A phenylalanine on an exposed strand is the landmark of this site on a GP46 family protein from Chromobacteriaceae. The binder set against it was a 93-residue miniprotein.

Target sequence: MDAFISPQTRDYDGTQVTSLENAVYLRLTTPRGSLWHDPTLGSRLHLLAREKDVARVRRLGEEYVREALQPLLDDGRALSLEVFGIRLERGFIAVYAQLTDANGNAVPLNAWVPVS

Starting binder: HYRIRVIKLKPLLYEFRIIADEDVSEEEVERIKRESESEMEEIAEEIIEELAEESPEIRELYDKGLVDFKLMFANVFIEDGKKIIRYNLFILT

Predicted complex (target, then binder):
């Protein structure tokens, strides 16, 4: 079977995918509790900034990502979330996950969330 | 019977499109997914090797066995008379 690599940038058409990605980024990067009018919006990822135990970072990071994104699942903007990678990188948490949007389309996430 | 096209979505994130005829059945789709898995994994390793050639940082991680990949099935859709089976490929560094 023929295979080749074609470098090209995939453009978003400004629809549901772009909106969900923006919501995900906002919820991962906003420290939970920092917004008085919505104190449950955001994530606790910043608490991992100085954690040295790799396994603990992975376990808690996954928990904190699920916590931060659960409202998207609850209101139906996402149908599912699979987190399969969390890495602490000097001042950033790298999050590797895939969501399914309301239309059943996969929305891949490889985001670097500042935590320092 | 089918072709695999690889699209770079952004750094360290790729999409595989397995391109088949529109009329392949759901049973054939599952067979194609199974048959193409090892080929997609081989392409993923080729991508990692290319990244390591281009980046000393990735080369170092690769030499330490710290570069992985993950293939995630995305969906199946029809475009231009073809049935497209999509996967997302994540390069984990």
């Amino acid at each position: 079977m023929d295979a080749f690599i074609s470098p090209q940038t995939r453009d978003y058409d400004g629809t549901q995918v772009t909106s969900l990605e923006n919501a995900v980024y906002l919820r991962l990067t906003t420290p939970r509790g920092s917004l008085w009018h919505d104190p449950t919006l955001g994530s606790r990822l910043h608490l991992l900034a100085r954690e040295k135990d790799v396994a603990r970072v992975r376990r808690l990071g996954e928990e904190y990502v699920r916590e931060a994104l659960q409202p998207l699942l609850d209101d139906g903007r996402a149908l599912s979330l699979e987190v399969f990678g969390i890495r602490l990188e000097r001042g950033f948490i790298a999050v590797y996950a895939q969501l399914t949007d309301a239309n059943g389309n996969a929305v891949p996430l490889n985001a670097w969330v500042p935590v320092s | 019977h089918y072709r695999i096209r690889v699209i770079k979505l952004k750094p360290l994130l790729y999409e595989f499109r397995i391109i088949a005829d529109e009329d392949v059945s759901e049973e054939e789709v599952e067979r194609i997914k199974r048959e193409s898995e090892s080929e997609m994994e081989e392409i993923a390793e080729e991508i990692i090797e290319e990244l390591a050639e281009e980046s000393p940082e990735i080369r170092e991680l690769y030499d330490k066995g710290l570069v992985d990949f993950k293939l995630m099935f995305a969906n199946v859709f029809i475009e231009d008379g073809k049935k497209i089976i999509r996967y997302n490929l994540f390069i984990l560094t």

All structures and outcomes here were computed, by comparing predicted interfaces, and none was measured.

At the start, the binder's Lys70, Met72 and Phe90 rested against that landmark, the target's Phe84, while its Lys10 and Pro11 hydrogen-bonded to the target's Asn110. Each mutant was built on the best design so far, the working design, and compared with it.

The first mutant changed leucine 12 to aspartate, and the modelled interaction got much weaker. This loop leucine had only grazed the target's Asn110, yet without it the binder had no reliable placement. A carboxylate may have been costly to shield from water at the interface edge.

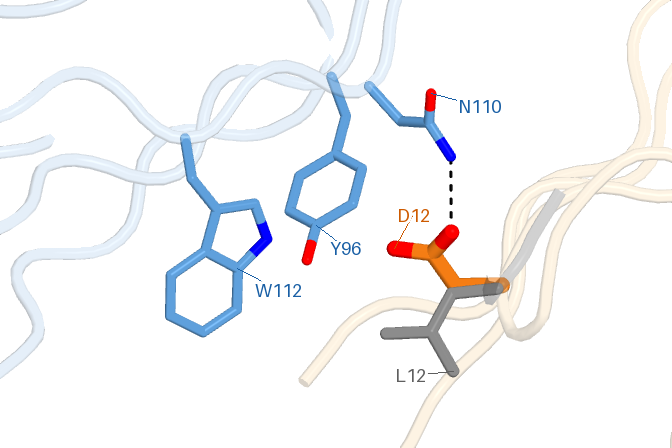
Leucine 12 to aspartate near the target's Tyr96, Asn110 and Trp112, with the old side chain gray, the new one orange and target residues blue. Throughout, dashed lines are the polar contacts of just the one model drawn; the description keeps to bonds found in a majority of the models.

With methionine 72 changed to leucine, the binder was predicted to bind far worse. The methionine had lain across the target's Glu82, Phe84 and Gln98, and the mutant found no settled position. Leucine is also hydrophobic, so its branched shape may have been the difficulty.

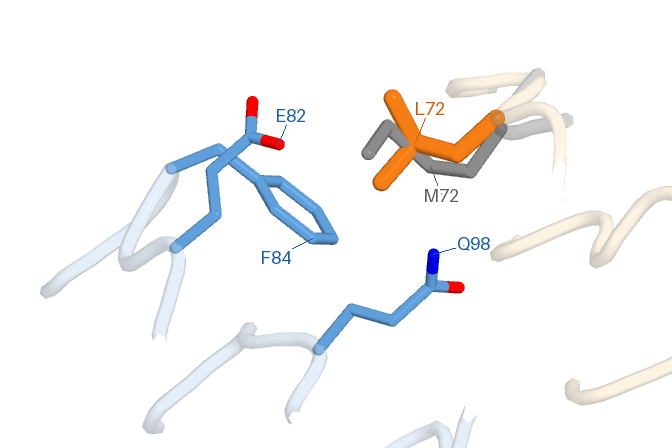
Methionine 72 to leucine beside the target's Glu82, Phe84 and Gln98.

Arginine 17 to phenylalanine weakened the modelled interaction sharply. The arginine, on the binder's second strand, had no lasting contact with the target, so the contacts did not explain why the docking became uncertain.

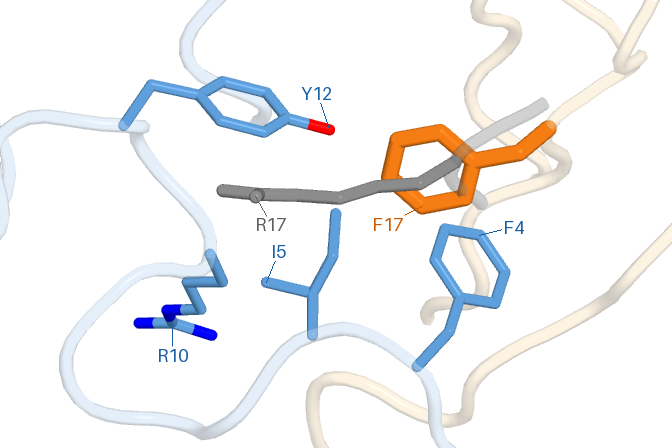
Arginine 17 to phenylalanine, with the target's Phe4, Ile5, Arg10 and Tyr12.

Arginine 5 to tyrosine, on the first strand, was predicted to bind much worse. Again an aromatic ring replaced a charge that had no regular partner on the target, and no trustworthy complex emerged. The cause was unclear.

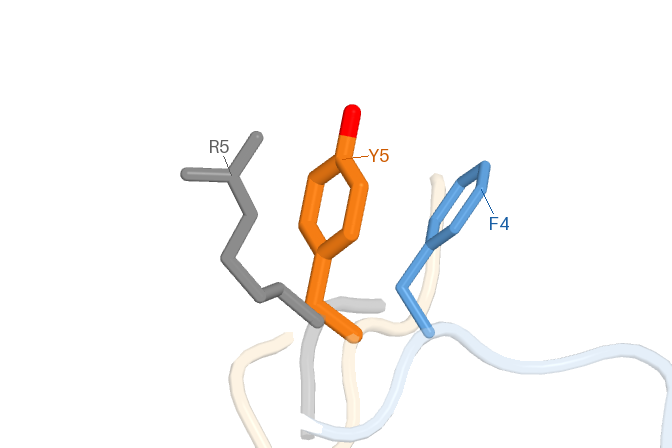
Arginine 5 to tyrosine near the target's Phe4.

When lysine 70 was changed to phenylalanine, the modelled interaction became far weaker. The lysine had leaned on the target's Phe84, but the mutant had no dependable binding mode. A flexible chain can cover a ring while leaving its charge in water, which a second rigid ring perhaps could not imitate.

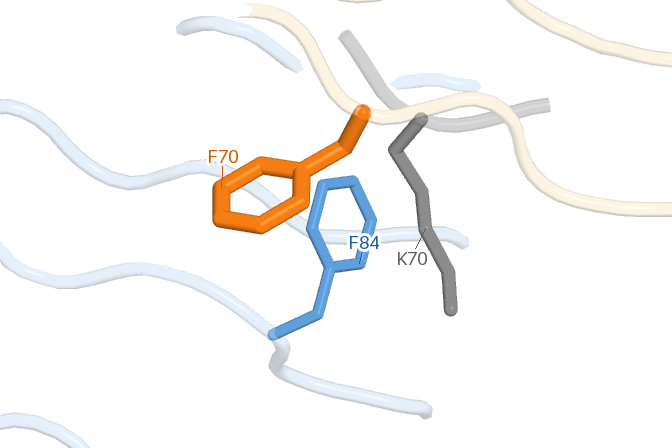
Lysine 70 to phenylalanine beside the target's Phe84.

Alanine 74 to isoleucine brought a large drop in predicted binding. The alanine, on the third strand, had just brushed the target's Gln98 and Ala106. The mutant did not dock convincingly, possibly because there was no room for a branched side chain.

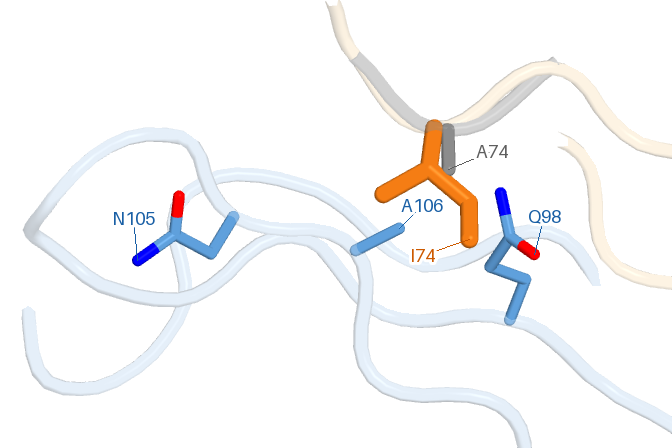
Alanine 74 to isoleucine, overlaid on the earlier pose, with the target's Gln98, Asn105 and Ala106.

Changing phenylalanine 90 to tyrosine left the modelled interaction much weaker. This fourth-strand ring had sat against the target's Phe84 and Pro108, and one added hydroxyl cost the binder its defined placement. That suggested a snug, nonpolar spot. The starting sequence remained the working design.

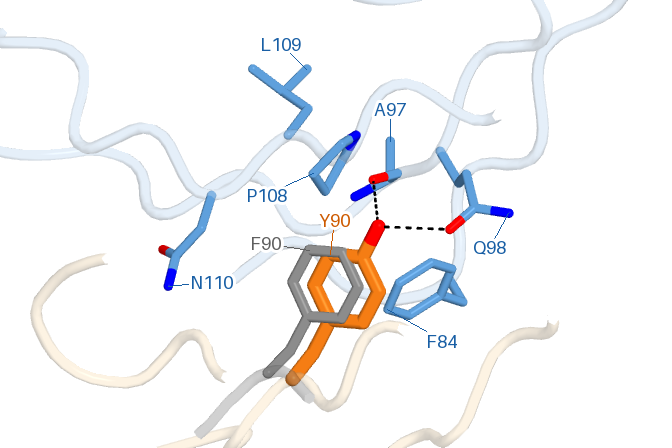
Phenylalanine 90 to tyrosine among the target's Phe84, Ala97, Gln98 and Pro108.

Leucine 61 to glutamine was predicted to bind better, and it became the working design. Neither residue, on the second helix, held a contact with the target. Elsewhere, however, the target's Arg87 gained a salt bridge with the binder's Asp68 and backbone hydrogen bonds with its Leu66 and Leu92. The effect was presumably indirect, perhaps through letting the nearby loop settle differently.

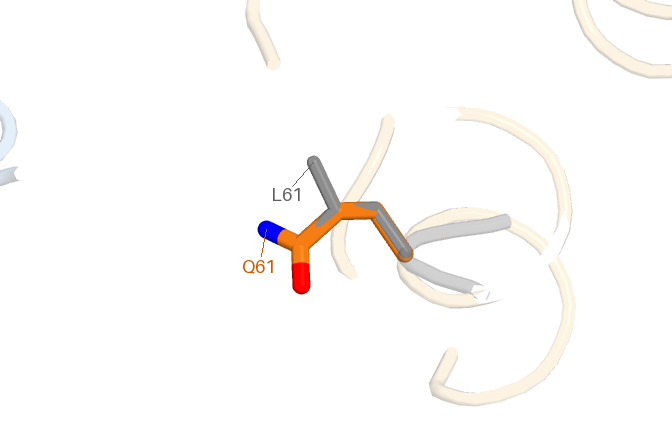
Leucine 61 to glutamine, with the old binder overlaid on the new pose and no target residue close enough to draw.

Glutamate 15 to leucine made the modelled interaction far weaker. This second-strand glutamate had formed a salt bridge with the target's Arg10 in the starting complex, but had no persistent partner in the working design. The contacts therefore left the mutant's uncertain docking unexplained.

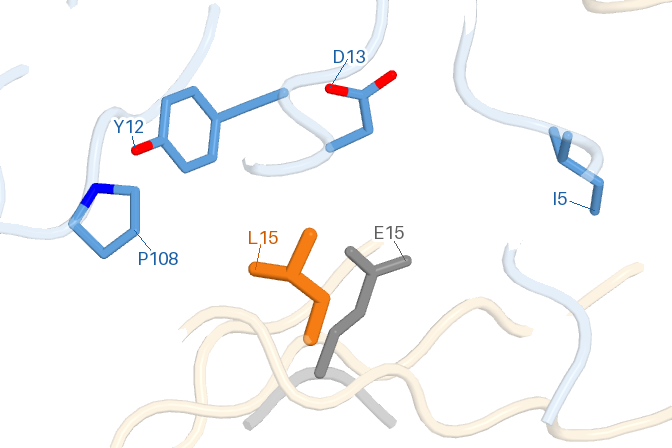
Glutamate 15 to leucine, with the target's Ile5, Tyr12, Asp13 and Pro108.

With lysine 10 changed to arginine, the modelled interaction got stronger. The arginine kept the lysine's hydrogen bond to the target's Asn110 and added one to the backbone of Pro108, while the binder shifted its position. A guanidinium group offers several donors, which probably let it reach both partners. This mutation was carried forward.

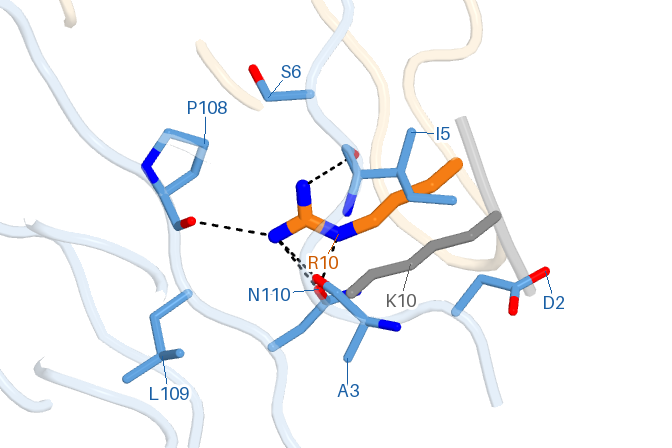
Lysine 10 to arginine beside the target's Pro108, Leu109 and Asn110.

Glutamate 57 to aspartate left predicted binding about the same. Neither acid engaged the target from this spot on the second helix, so shortening the chain had little to disturb. The working design kept its glutamate.

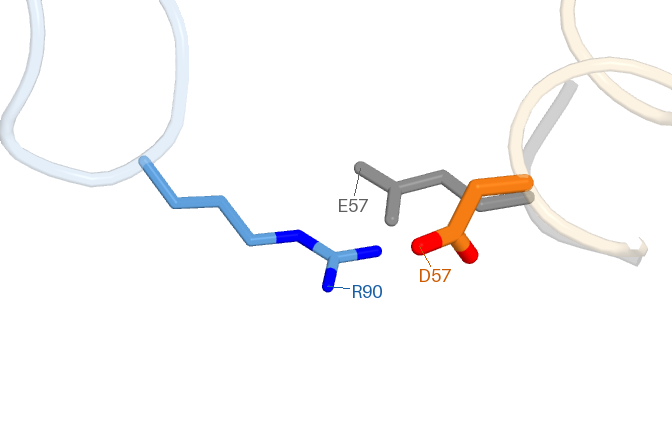
Glutamate 57 to aspartate near the target's Arg90.

The mutant taking the binder's arginine 10 to glutamate was predicted to bind far worse. The arginine had bonded to the target's Pro108 backbone and Asn110, and without it no credible arrangement appeared. A carboxylate cannot donate to a backbone carbonyl, so this fitted a need for a donor.

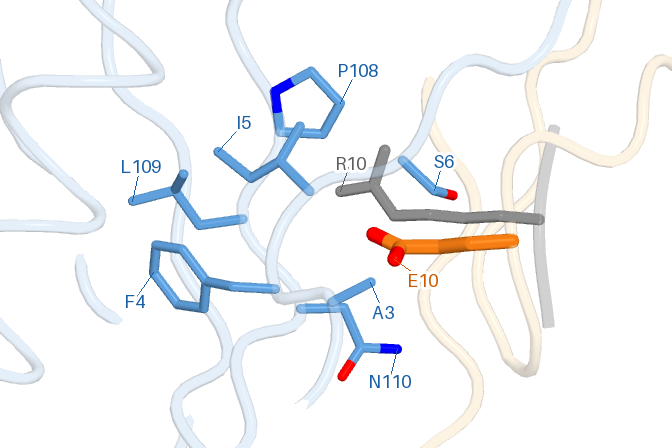
Arginine 10 to glutamate, with the target's Ile5, Ser6, Pro108 and Asn110.

Leucine 9 to isoleucine, arginine 10 to methionine and leucine 13 to serine together weakened the modelled interaction greatly, leaving the docking unresolved. The binder's Leu9 no longer had a steady contact, but its Arg10 had supplied hydrogen bonds and its Leu13 had covered the target's Pro108. Losing either the donor or the nonpolar cover could have mattered, and the mutations were not separated.

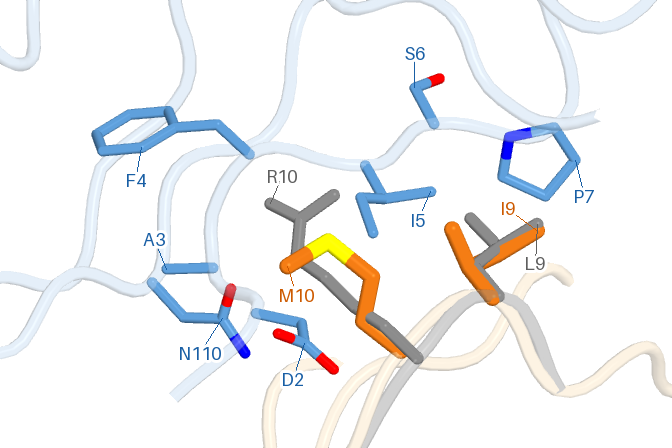
Arginine 10 to methionine and leucine 9 to isoleucine, overlaid on the earlier pose, with the target's Phe4, Ile5, Ser6 and Asn110.

Isoleucine 7 to serine, leucine 66 to lysine and threonine 93 to valine gave a stronger modelled interaction, and all three entered the working design. Position 7 stayed out of contact, and Lys66 preserved the loop's backbone hydrogen bond to the target's Arg87. Val93 retained the threonine's backbone bond to the target's Tyr96 but lost the one to Arg87. The binder also moved on the target. These contacts did not account for the gain, and no single mutation could take the credit.

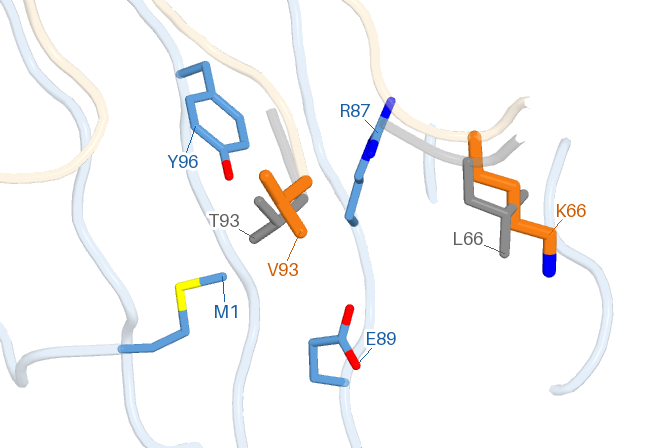
Threonine 93 to valine and leucine 66 to lysine, with the target's Arg87, Glu89 and Tyr96.

Predicted binding fell steeply with proline 11 to asparagine, asparagine 88 to serine and phenylalanine 90 to valine. The proline's backbone had bonded to the target's Asn110, the asparagine had bonded to Gln98 and touched Pro108, and the ring had met Phe84, Ala97 and Pro108. The mutant had no clear docking position. A looser loop and two shorter side chains were all plausible causes.

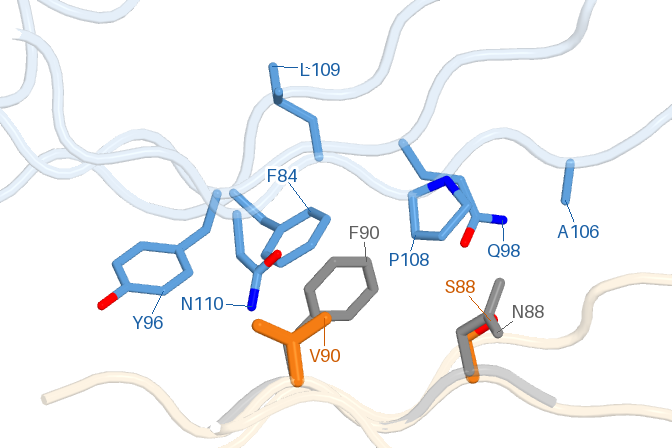
Phenylalanine 90 to valine and asparagine 88 to serine, overlaid on the earlier pose, with the target's Phe84, Gln98 and Pro108.

Serine 36 to alanine, glutamate 57 to aspartate and methionine 72 to alanine left the modelled interaction essentially unchanged, and were not kept. Position 36, on the first helix, made no contact, while Asp57 now formed a salt bridge with the target's Arg90. Ala72 still touched the target's Phe84 but gave up Glu82 and Gln98. The bridge may have offset that loss, or position 72 may have tolerated a small residue more easily than a branched one.

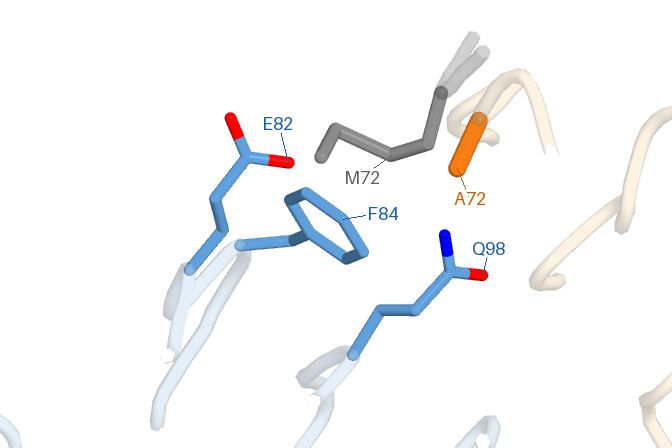
Methionine 72 to alanine beside the target's Glu82, Phe84 and Gln98.

The combination of isoleucine 18 to valine, serine 55 to aspartate and lysine 64 to glutamate was predicted to bind worse. These strand, loop and helix positions had no stable target contacts before or after. Added negative charge or altered packing inside the binder might have been responsible, but the interface gave no answer.

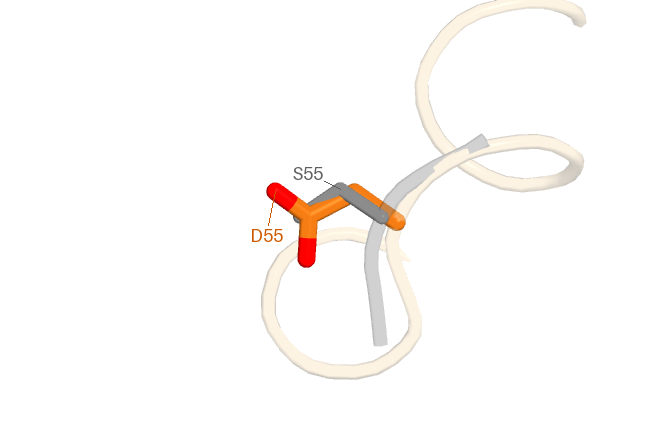
Serine 55 to aspartate, with no target residue near enough to draw.

Arginine 3 to glutamate, isoleucine 18 to valine and arginine 34 to glutamate made little difference to predicted binding, so the working design stood. All three positions stayed clear of the target. This hinted that neither Val18 nor extra negative charge as such explained the previous decline.

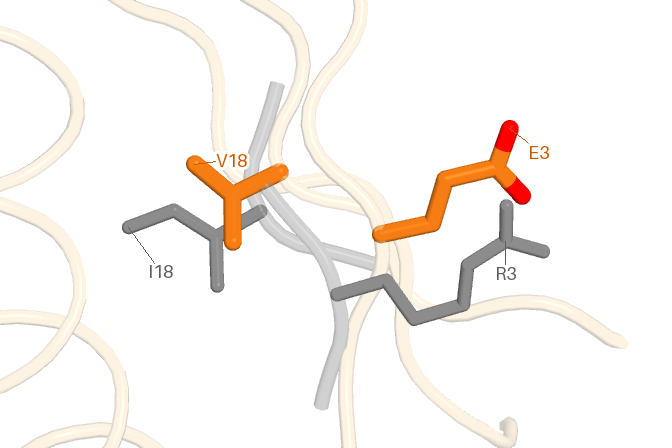
Arginine 3 to glutamate and isoleucine 18 to valine, with no target residue within drawing distance.

The best design overall carried Ser7, Arg10, Gln61, Lys66 and Val93. It had a confidently modelled interface and was predicted to bind far better than the start.

Final binder: HYRIRVSKLRPLLYEFRIIADEDVSEEEVERIKRESESEMEEIAEEIIEELAEESPEIREQYDKGKVDFKLMFANVFIEDGKKIIRYNLFILV

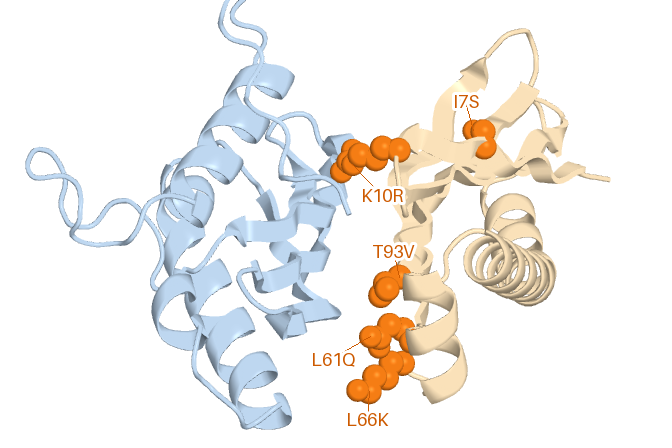
The final complex, with the target pale blue, the binder pale orange and the side chains that differ from the start as orange spheres.

Taken together, the predictions favored nonpolar cover over the target's Phe84 and Pro108, ringed by hydrogen bonds. On the binder, that meant phenylalanine at 90, flexible lysine at 70, and methionine at 72, where alanine was tolerated alongside other mutations. Leu13 covered the target's Pro108, and Leu12 lay against its Trp112.

Around that patch, the models preferred a long donor at binder position 10, ideally arginine, for the target's Pro108 backbone and Asn110. The binder's Asn88 met the target's Gln98, and its Asp68 paired with Arg87. Backbone hydrogen bonds from binder positions 11, 66, 73, 92 and 93 completed the interface.

The predictions argued against acids at binder positions 10 and 12, branched side chains at 72 and 74, a ring at 70 and a hydroxyl on the ring at 90. They also disfavored swapping the charges at 5, 15 and 17 for the hydrophobic residues tried, even though those positions lacked steady contacts.